# An antibody Fv against a Curtobacterium DUF2188 protein

The starting design is an antibody Fv that sits against a loop and neighbouring strands of its target, a DUF2188 domain-containing protein from Curtobacterium.

Target: MTDQHGITWQQDSETTWTARADDAVVATVTLGRQYELLSADDAVRGSHSSFGSAQAQFEAHRQWAESVQPD

Starting design: VH: EVQLVQSGAEVKKPGESLKISCKGSGYTFTDYGIGWVRQMPGKGLEWMGDILLSALYPTYSEKFKVQVTISADKSISTAYLQWSSLKASDTAMYYCARMVNGERFPDLLVLDYWGQGTLVTVSS VL: DIVMTQTPLSLSVTPGQPASISCRSSQSLDSSSGDTNLHWYLQKPGQSPQLLIYKVSNRFSGVPDRFSGSGSGTDFTLKISRVEAEDVGVYYCSQENVESDTFGQGTKVEIK

Predicted complex (target, then binder):
């Protein structure tokens, strides 16, 4: 478990992963021709050669978004 | 520099097996994919399938799905295209190419660097 | 499956003159992200294909600026502002998506 900022990743099948924050889905990764990251709010997407790279993209963006919360 | 070096030309008979190779160098092999493209004599390009090397996960064109096997050996930076039983209609040039993924270019699956091709001739 | 249709299939050009190649897809290639995965390749005589243009209009590394791409939806164009002898070969458009790649049938460019 890599629970950075309350995010839990779970592999749901051979080709799918789900990121959750407090039981809410916040992102998915799907393996096909490459690893396809999509955040639940469509704000973050990416295509990656590895799951770890997709995971890192989402976690970095989420950390940034939390640090720049508006007034 | 990025290079893809393919195995040499093959002359085979119908019913024989064949495994041709594509060796990548000059880059981190597992950060990309390898695609396979067929070109029949005097014809255009046909995508056969590709393999995501980090996961060793192949994807096939529906046309070629039951005809060939795509695989790789990460330890020697080499991808393979394989037939269990060749047909005369398999006579063609076969290219491998490096498949760019979205780590550097989001939503992109382009074939940026190509091997020199492997000519396969299947005749009785 | 998406069908890619190129016109013309053959083109004979005087050196120094412009050339234009059309590529039409059977379905729109527009995506919700705004990206359009339409690419152009050149296969020079006796050589492997090489990438020229990716995502409609982006020149690949080392490709001269006389090559340009444009288009959207189903209609795309590759232009060569001044054809040189080294530009001879067969030009292919292609589309890709999360399932597959599809190539056009090719446009042969010759010097007359």
């Amino acid at each position: 478990m890599t629970d950075q900022h309350g995010i839990t990743w779970q592999q749901d099948s051979e080709t799918t992963w789900t990121a959750r924050a407090d039981d809410a889905v916040v992102a998915t990764v799907t393996l096909g021709r490459q690893y396809e990251l999509l955040s639940a709010d469509d704000a973050v997407r990416g295509s990656h050669s590895s799951f770890g790279s997709a995971q890192a993209q989402f976690e970095a963006h989420r950390q940034w978004a939390e640090s720049v919360q508006p007034d | 520099e990025v290079q893809l070096v393919q195995s040499g030309a093959e002359v085979k008979k119908p019913g024989e097996s064949l495994k041709i190779s594509c060796k990548g160098s000059g880059y981190t092999f597992t950060d990309y994919g390898i695609g396979w493209v067929r070109q029949m004599p005097g014809k255009g390009l046909e995508w056969m399938g590709d393999i995501l090397l980090s996961a060793l996960y192949p994807t096939y064109s529906e046309k070629f799905k039951v005809q060939v096997t795509i695989s790789a050996d990460k330890s020697i930076s080499t991808a393979y295209l394989q037939w269990s039983s060749l047909k005369a209609s398999d006579t063609a040039m076969y290219y491998c190419a490096r498949m760019v993924n979205g780590e550097r270019f989001p939503d992109l699956l382009v074939l940026d660097y190509w091997g020199q091709g492997t000519l396969v001739t299947v005749s009785s | 499956d998406i069908v890619m249709t190129q016109t013309p299939l053959s083109l004979s050009v005087t050196p120094g003159q412009p050339a234009s190649i059309s590529c039409r897809s059977s379905q729109s290639l527009d995506s919700s992200s705004g990206d359009t995965n339409l690419h152009w390749y050149l296969q020079k005589p006796g050589q492997s294909p090489q990438l020229l243009i990716y995502k409609v209009s982006n020149r690949f590394s080392g490709v001269p600026d006389r090559f340009s791409g444009s288009g959207s939806g189903t209609d795309f164009t590759l232009k060569i502002s001044r054809v040189e002898a080294e530009d001879v070969g067969v030009y292919y458009c292609s589309q890709e998506n999360v399932e597959s790649d599809t190539f056009g049938q090719g446009t042969k460019v010759e010097i007359k």

Numbering runs sequentially along each chain. Target Arg33 forms salt bridges with heavy-chain Asp50 and light-chain Asp101. CDR-H2 lies along target Leu31 to Tyr35 and reaches Ser49, while CDR-H3 meets target Gln34. All structures and outcomes here are computed predictions rather than measurements.

Each variant is built on, and compared with, the best design so far, called the working design.

## Around target Gln34

Heavy-chain Asn101 rests against target Gln34. How would you rate N101T: helps, hurts or neutral?

Result: It helps predicted binding and joins the working design. Threonine keeps the Gln34 contact and adds target Ser49, so its compact, branched side chain probably fits better between them.

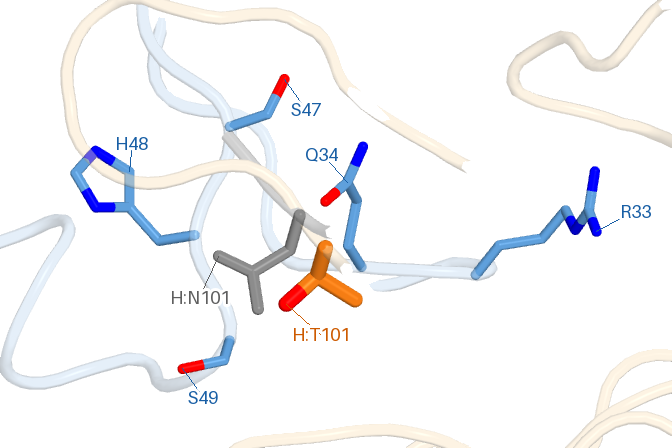
Heavy-chain N101T near target Gln34 and Ser49, with the old side chain gray, the new one orange and target residues blue. The close-ups each come from a single predicted structure, whose polar contacts are dashed; some don't hold up in repeat predictions, and the text doesn't count them.

Heavy-chain Leu52 lies against target Gln34, Tyr35 and Ser49, while heavy-chain Met99 and light-chain Glu99 graze target Arg33. A quick check on heavy-chain L52Y and M99E with light-chain E99Q: gain, loss or wash?

Result: A large predicted loss. The model finds no reliable placement for the antibody. Tyrosine may crowd the leucine's site, though this variant cannot separate the three mutations.

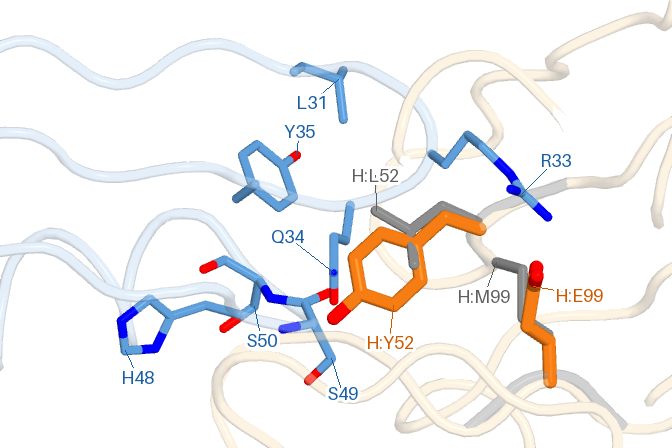
Heavy-chain L52Y and M99E, laid onto the working design's pose, near target Arg33, Gln34, Tyr35 and Ser49.

## The middle of CDR-H3 and CDR-L3

Heavy-chain Arg104 has no lasting contact with the target. Does R104G strengthen the antibody's hold?

Result: No, predicted binding stays roughly where it was, and the mutation is not adopted. Glycine makes a backbone-to-backbone hydrogen bond with target Ser47 and a backbone hydrogen bond to target Gln57. The contacts do not explain why these bring no benefit.

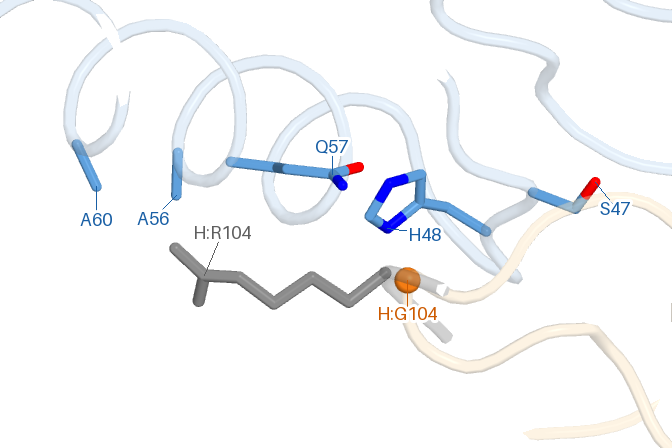
Heavy-chain R104G near target Ser47 and Gln57.

Heavy-chain Pro106 only brushes target Ser47. Is the antibody a worse binder after P106E?

Result: No, it is predicted to bind about the same, and the working design stands. Glutamate also just brushes Ser47. Heavy-chain Phe105 gains contact with target Arg45, and heavy-chain Leu108 a backbone hydrogen bond to target Gln34. However, heavy-chain Glu103 and Asp107 lose their respective bonds to target Ser49 and Ser47, so the changes may cancel.

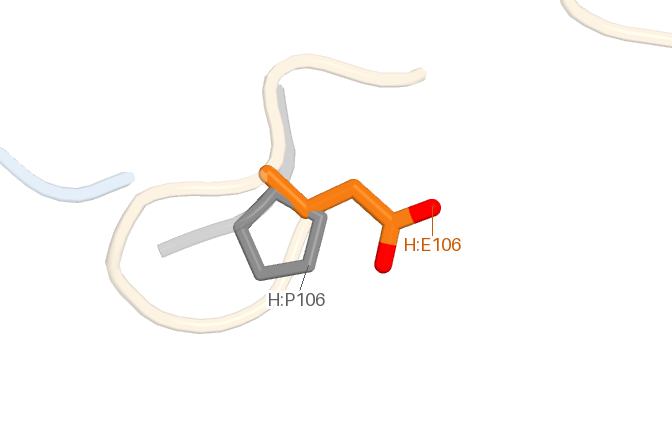
Heavy-chain P106E, with no target residue close enough to draw.

Light-chain Glu96 grazes target Arg33, light-chain Val98 rests on target Glu36, and heavy-chain Pro106 skims target Ser47. Rate heavy-chain P106E with light-chain E96S and V98K: helps, hurts or neutral?

Result: The set helps predicted binding, and all three are carried forward. Heavy-chain Glu106 makes a backbone hydrogen bond to target Ser47, while heavy-chain Asp107 loses its bond there. Light-chain Ser96 and Lys98 lightly touch target Arg33, and the lysine also grazes Glu36. A less negative CDR-L3 may suit that acidic target residue. Since P106E alone is neutral, the light-chain changes seem to contribute, but neither can be singled out.

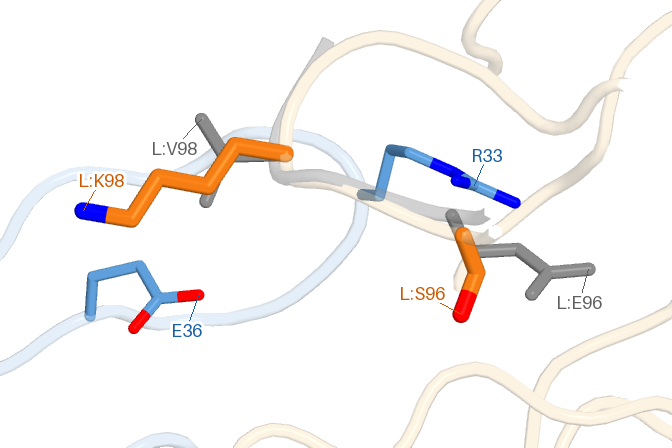
Light-chain V98K and E96S near target Arg33 and Glu36.

## Between target Arg33 and Ser50

Heavy-chain Ser54 hydrogen-bonds to the backbone of target Ser49 and touches Ser50. Heavy-chain Leu109 lies against target Arg33 and Gln34, and light-chain Asn97 bonds to that arginine through its backbone. Are heavy-chain S54G and L109W with light-chain N97T a gain, a loss or a wash?

Result: A large predicted loss. Light-chain Thr97 keeps the backbone bond, and heavy-chain Trp109 and Asp107 add hydrogen bonds to target Gln34 and Ser47, respectively. But heavy-chain Gly54 has no steady contact, and heavy-chain Trp47, Leu52 and Thr101 lose their respective packing against target Arg33, Tyr35 and Ser49. The missing hydroxyl, the bulky tryptophan or both may unsettle the fit.

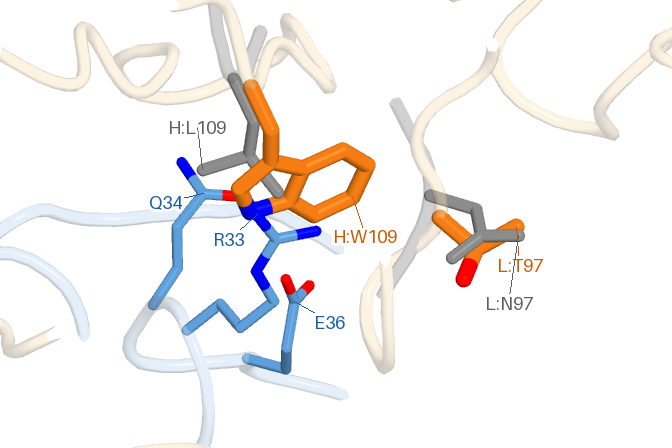
Heavy-chain L109W and light-chain N97T near target Arg33, Gln34 and Glu36.

Light-chain Ser100 makes a backbone hydrogen bond to target Arg33, with heavy-chain Ser54 and Leu109 placed as before. Do heavy-chain S54Y and L109E with light-chain S100Q strengthen the hold?

Result: No, predicted binding gets far weaker, with no dependable pose. Crowding at heavy-chain position 54 or a charge replacing the leucine's nonpolar surface could be responsible.

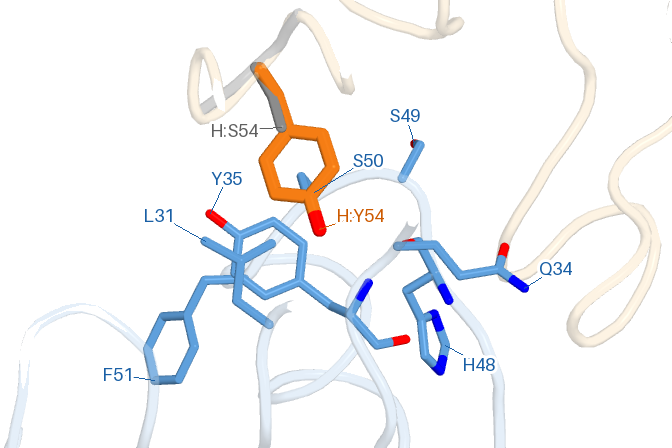
Heavy-chain S54Y, laid onto the working design's pose, near target Tyr35, Ser49 and Ser50.

Heavy-chain S54L changes only the serine that meets target Ser49 and Ser50. Is this variant a worse binder than the working design?

Result: Yes, it is predicted to bind far worse, and no convincing complex emerges. Leucine is larger and has no hydroxyl to offer the target backbone, which suggests that this site needs a small polar residue.

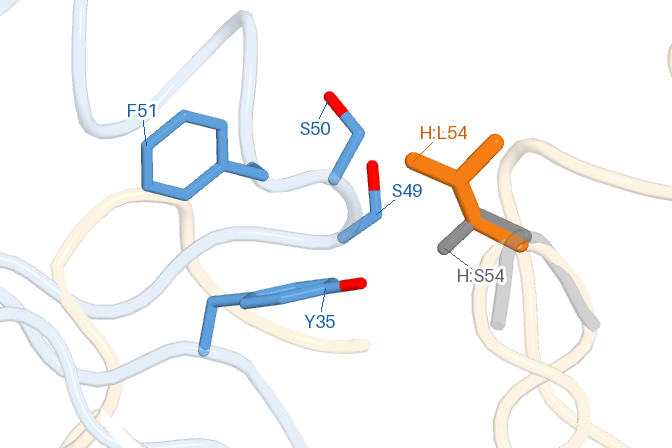
Heavy-chain S54L, laid onto the working design's pose, near target Ser49 and Ser50.

Heavy-chain Thr101 sits against target Gln34 and Ser49. Does T101I help, hurt or make no difference?

Result: It hurts predicted binding greatly. Isoleucine makes no consistent target contact. It branches like threonine but is bigger and nonpolar. Since asparagine also maintains contact here, polarity probably matters along with shape.

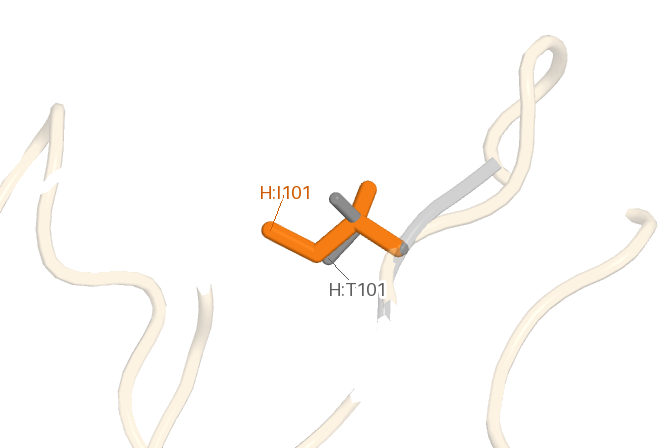
Heavy-chain T101I, with the old binder laid onto the new pose and no target residue close enough to draw.

Heavy-chain Gly102 hydrogen-bonds through its backbone to target Gln34. A quick check on G102L: gain, loss or wash?

Result: A predicted loss. Leucine gives up that bond for glancing contacts with target Gln34, Ser47, His48, Ser49 and Ser53. Heavy-chain Glu103 also loses its backbone pairing with target Ser47. Glycine likely allows a close approach that a bulky side chain obstructs.

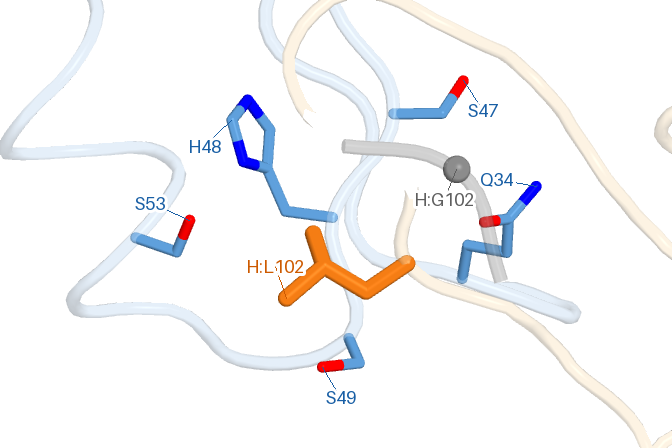
Heavy-chain G102L near target Gln34, Ser47, His48 and Ser49.

## Along target Arg33 to Glu36

Light-chain Asp101 forms a salt bridge with target Arg33. Does D101Y tighten the antibody's grip?

Result: No, predicted binding is far weaker, and the antibody's placement becomes uncertain. Tyrosine removes the negative charge and adds a ring that may crowd the arginine.

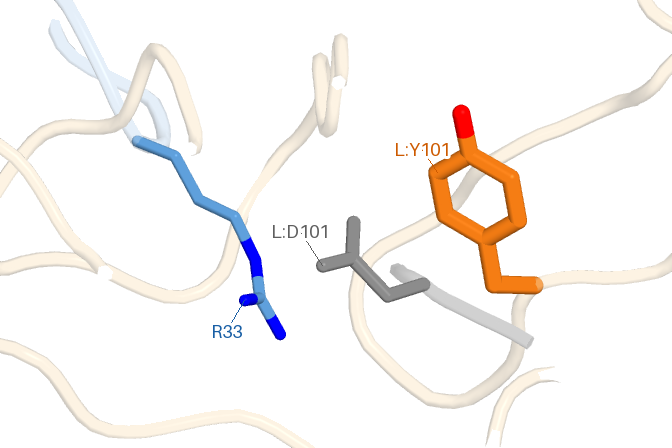
Light-chain D101Y beside target Arg33.

Heavy-chain Leu52 now contacts target Arg33, Gln34, Tyr35 and Ser49, and heavy-chain Leu109 shares the first two. Heavy-chain Asp107 bonds to target Gln34, close to the like charge of target Glu36. Is the antibody a worse binder after heavy-chain L52I, D107N and L109Y?

Result: Yes, far worse in the prediction. Heavy-chain Asn107 and Tyr109 both hydrogen-bond to target Glu36, but the asparagine drops the Gln34 bond. Heavy-chain Ile52 loses target Tyr35, and heavy-chain Ala55 loses target Leu31. Poorer CDR-H2 packing may outweigh the new bonds, although no single mutation can be blamed.

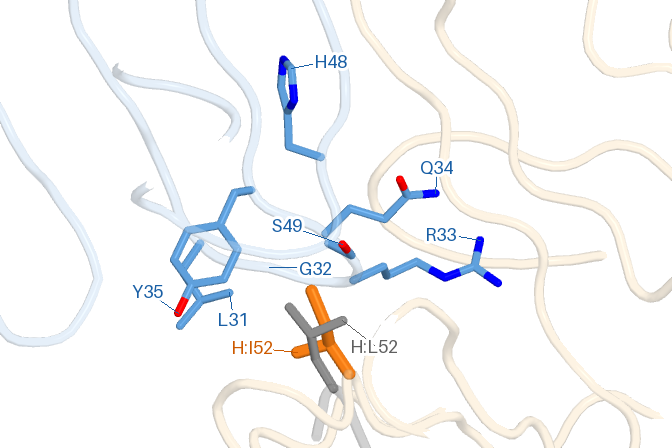
Heavy-chain L52I near target Leu31, Arg33, Gln34, Tyr35 and Ser49.

Heavy-chain L109I reshapes the side chain lying against target Arg33 and Gln34. How would you rate it: helps, hurts or neutral?

Result: Neutral for predicted binding, so leucine stays. Isoleucine keeps both contacts, though heavy-chain Thr101 loses its packing against target Ser49. A nonpolar residue of similar size appears sufficient.

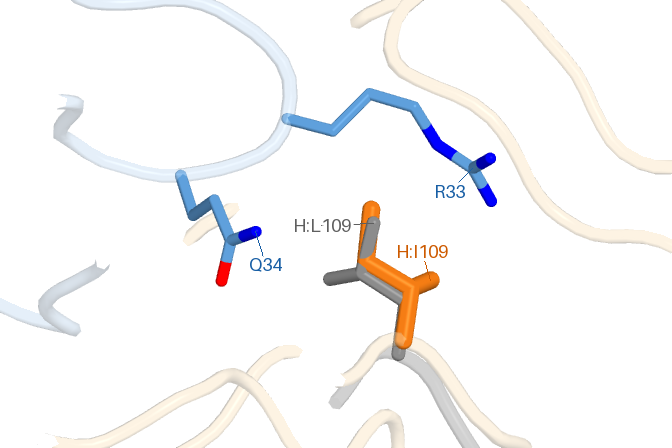
Heavy-chain L109I beside target Arg33 and Gln34.

Heavy-chain L52W puts tryptophan where leucine meets target Arg33 to Tyr35 and Ser49. Gain, loss or wash?

Result: A large predicted loss, with no trustworthy pose. The double ring is probably too big for a space bordered by two stretches of the target.

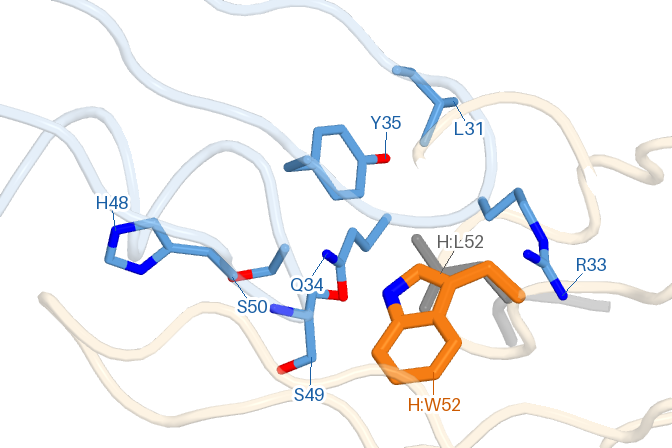
Heavy-chain L52W near target Gln34, Tyr35 and Ser49.

Heavy-chain L52Y, made alone, replaces the same leucine with a single-ring aromatic. Does it strengthen the hold?

Result: No, predicted binding gets far weaker, again without a settled pose. The site seems to lack room for either aromatic. This mutation could account for the earlier loss alongside heavy-chain M99E and light-chain E99Q, whose own effects remain unknown.

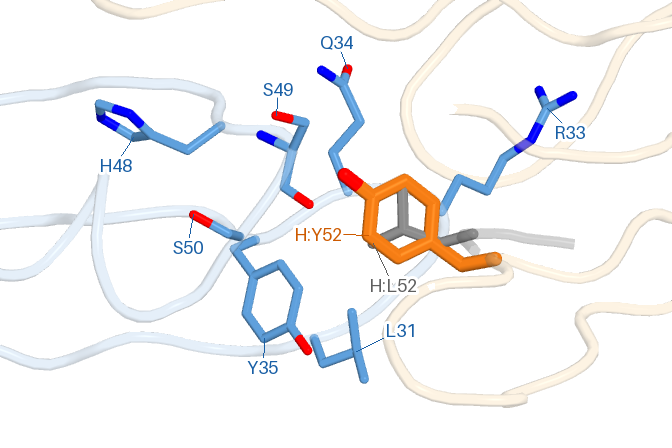
Heavy-chain L52Y near target Gln34, Tyr35 and Ser49.

Heavy-chain Thr59 leans on target Arg33. Is the antibody a worse binder after T59V?

Result: No, it is expected to bind about the same, and threonine stays. Valine has a similar shape and preserves the contact, so the hydroxyl seems dispensable.

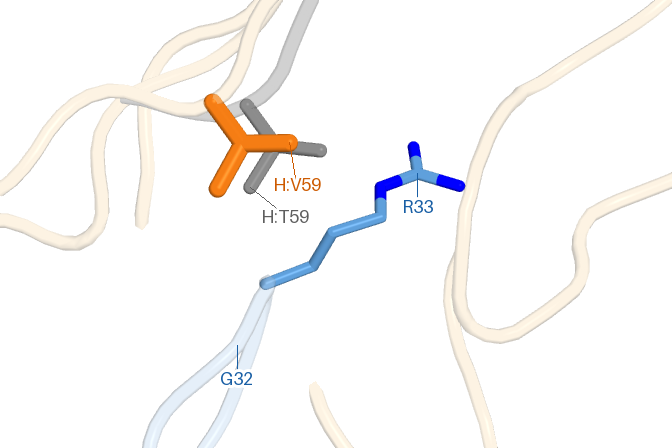
Heavy-chain T59V beside target Gly32 and Arg33.

## At target Gln57 and Arg33

In the current working design, heavy-chain Arg104 rests against target Gln57. Rate R104G in this setting: helps, hurts or neutral?

Result: It helps predicted binding and is carried forward. Glycine pairs backbone to backbone with target Ser47. Further hydrogen bonds link heavy-chain Thr101 to the target Ser49 backbone, the heavy-chain Phe105 backbone to target Arg45, and heavy-chain Asp107 to target Ser47. Glycine may let the loop settle along the strand. The same mutation is neutral before heavy-chain P106E and light-chain E96S and V98K, so its benefit apparently depends on one or more of them.

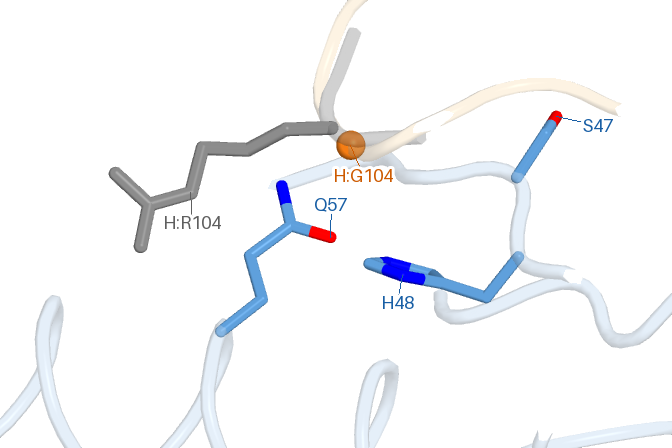
Heavy-chain R104G near target Ser47, His48 and Gln57.

Light-chain Asp101 still pairs its charge with target Arg33. A quick check on D101S: gain, loss or wash?

Result: A predicted loss, so aspartate stays. Serine replaces the salt bridge with a hydrogen bond. Heavy-chain Phe105, Asp107 and Leu108 lose their respective bonds to target Arg45, Ser47 and Gln34. New contacts from heavy-chain Leu52 to target Arg33, light-chain Ser32 to target Arg45 and light-chain Lys98 to target Glu36 do not compensate. With both serine and tyrosine faring worse, the charge itself probably matters.

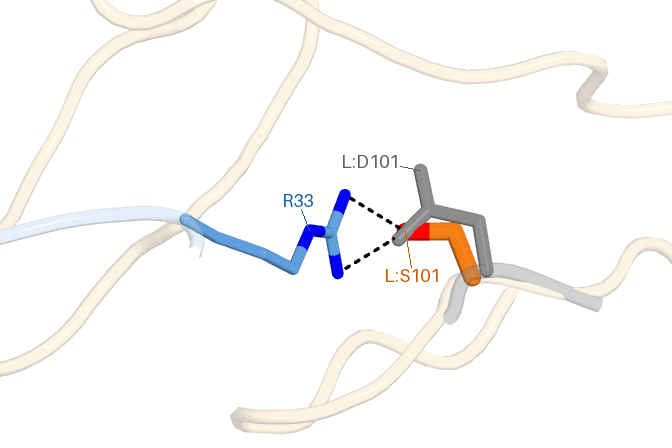
Light-chain D101S beside target Arg33.

## The whole interface

The best design overall carries heavy-chain N101T, R104G and P106E with light-chain E96S and V98K. It is predicted to bind far better than the start, and its interface is modelled with confidence.

Final design: VH: EVQLVQSGAEVKKPGESLKISCKGSGYTFTDYGIGWVRQMPGKGLEWMGDILLSALYPTYSEKFKVQVTISADKSISTAYLQWSSLKASDTAMYYCARMVTGEGFEDLLVLDYWGQGTLVTVSS VL: DIVMTQTPLSLSVTPGQPASISCRSSQSLDSSSGDTNLHWYLQKPGQSPQLLIYKVSNRFSGVPDRFSGSGSGTDFTLKISRVEAEDVGVYYCSQSNKESDTFGQGTKVEIK

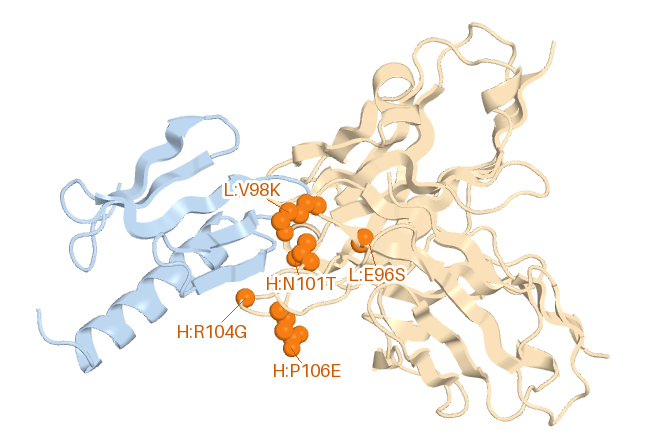
The whole final complex, with the target pale blue, the binder pale orange and side chains that differ from the start as orange spheres.

The predictions favor surrounding target Arg33 with negative charge from heavy-chain Asp50 and light-chain Asp101, supported by backbone hydrogen bonds from light-chain Asn97 and Ser100. Heavy-chain Trp47, Thr59 and Leu109 supply the packing, with valine tolerated at 59 and isoleucine at 109.

Between target Gln34, Tyr35 and Ser49, they favor modest heavy-chain side chains: leucine at 52, serine at 54 and threonine at 101, with heavy-chain Ala55 and Tyr57 covering nearby target Leu31. Along the target strand around Ser47, they favor close backbone contact, with glycine at heavy-chain 102 and, given the other retained mutations, at 104.

The changes to avoid, on these predictions, are aromatics at heavy-chain 52, larger nonpolar residues at heavy-chain 54, 101 and 102, and loss of the negative charge at light-chain 101.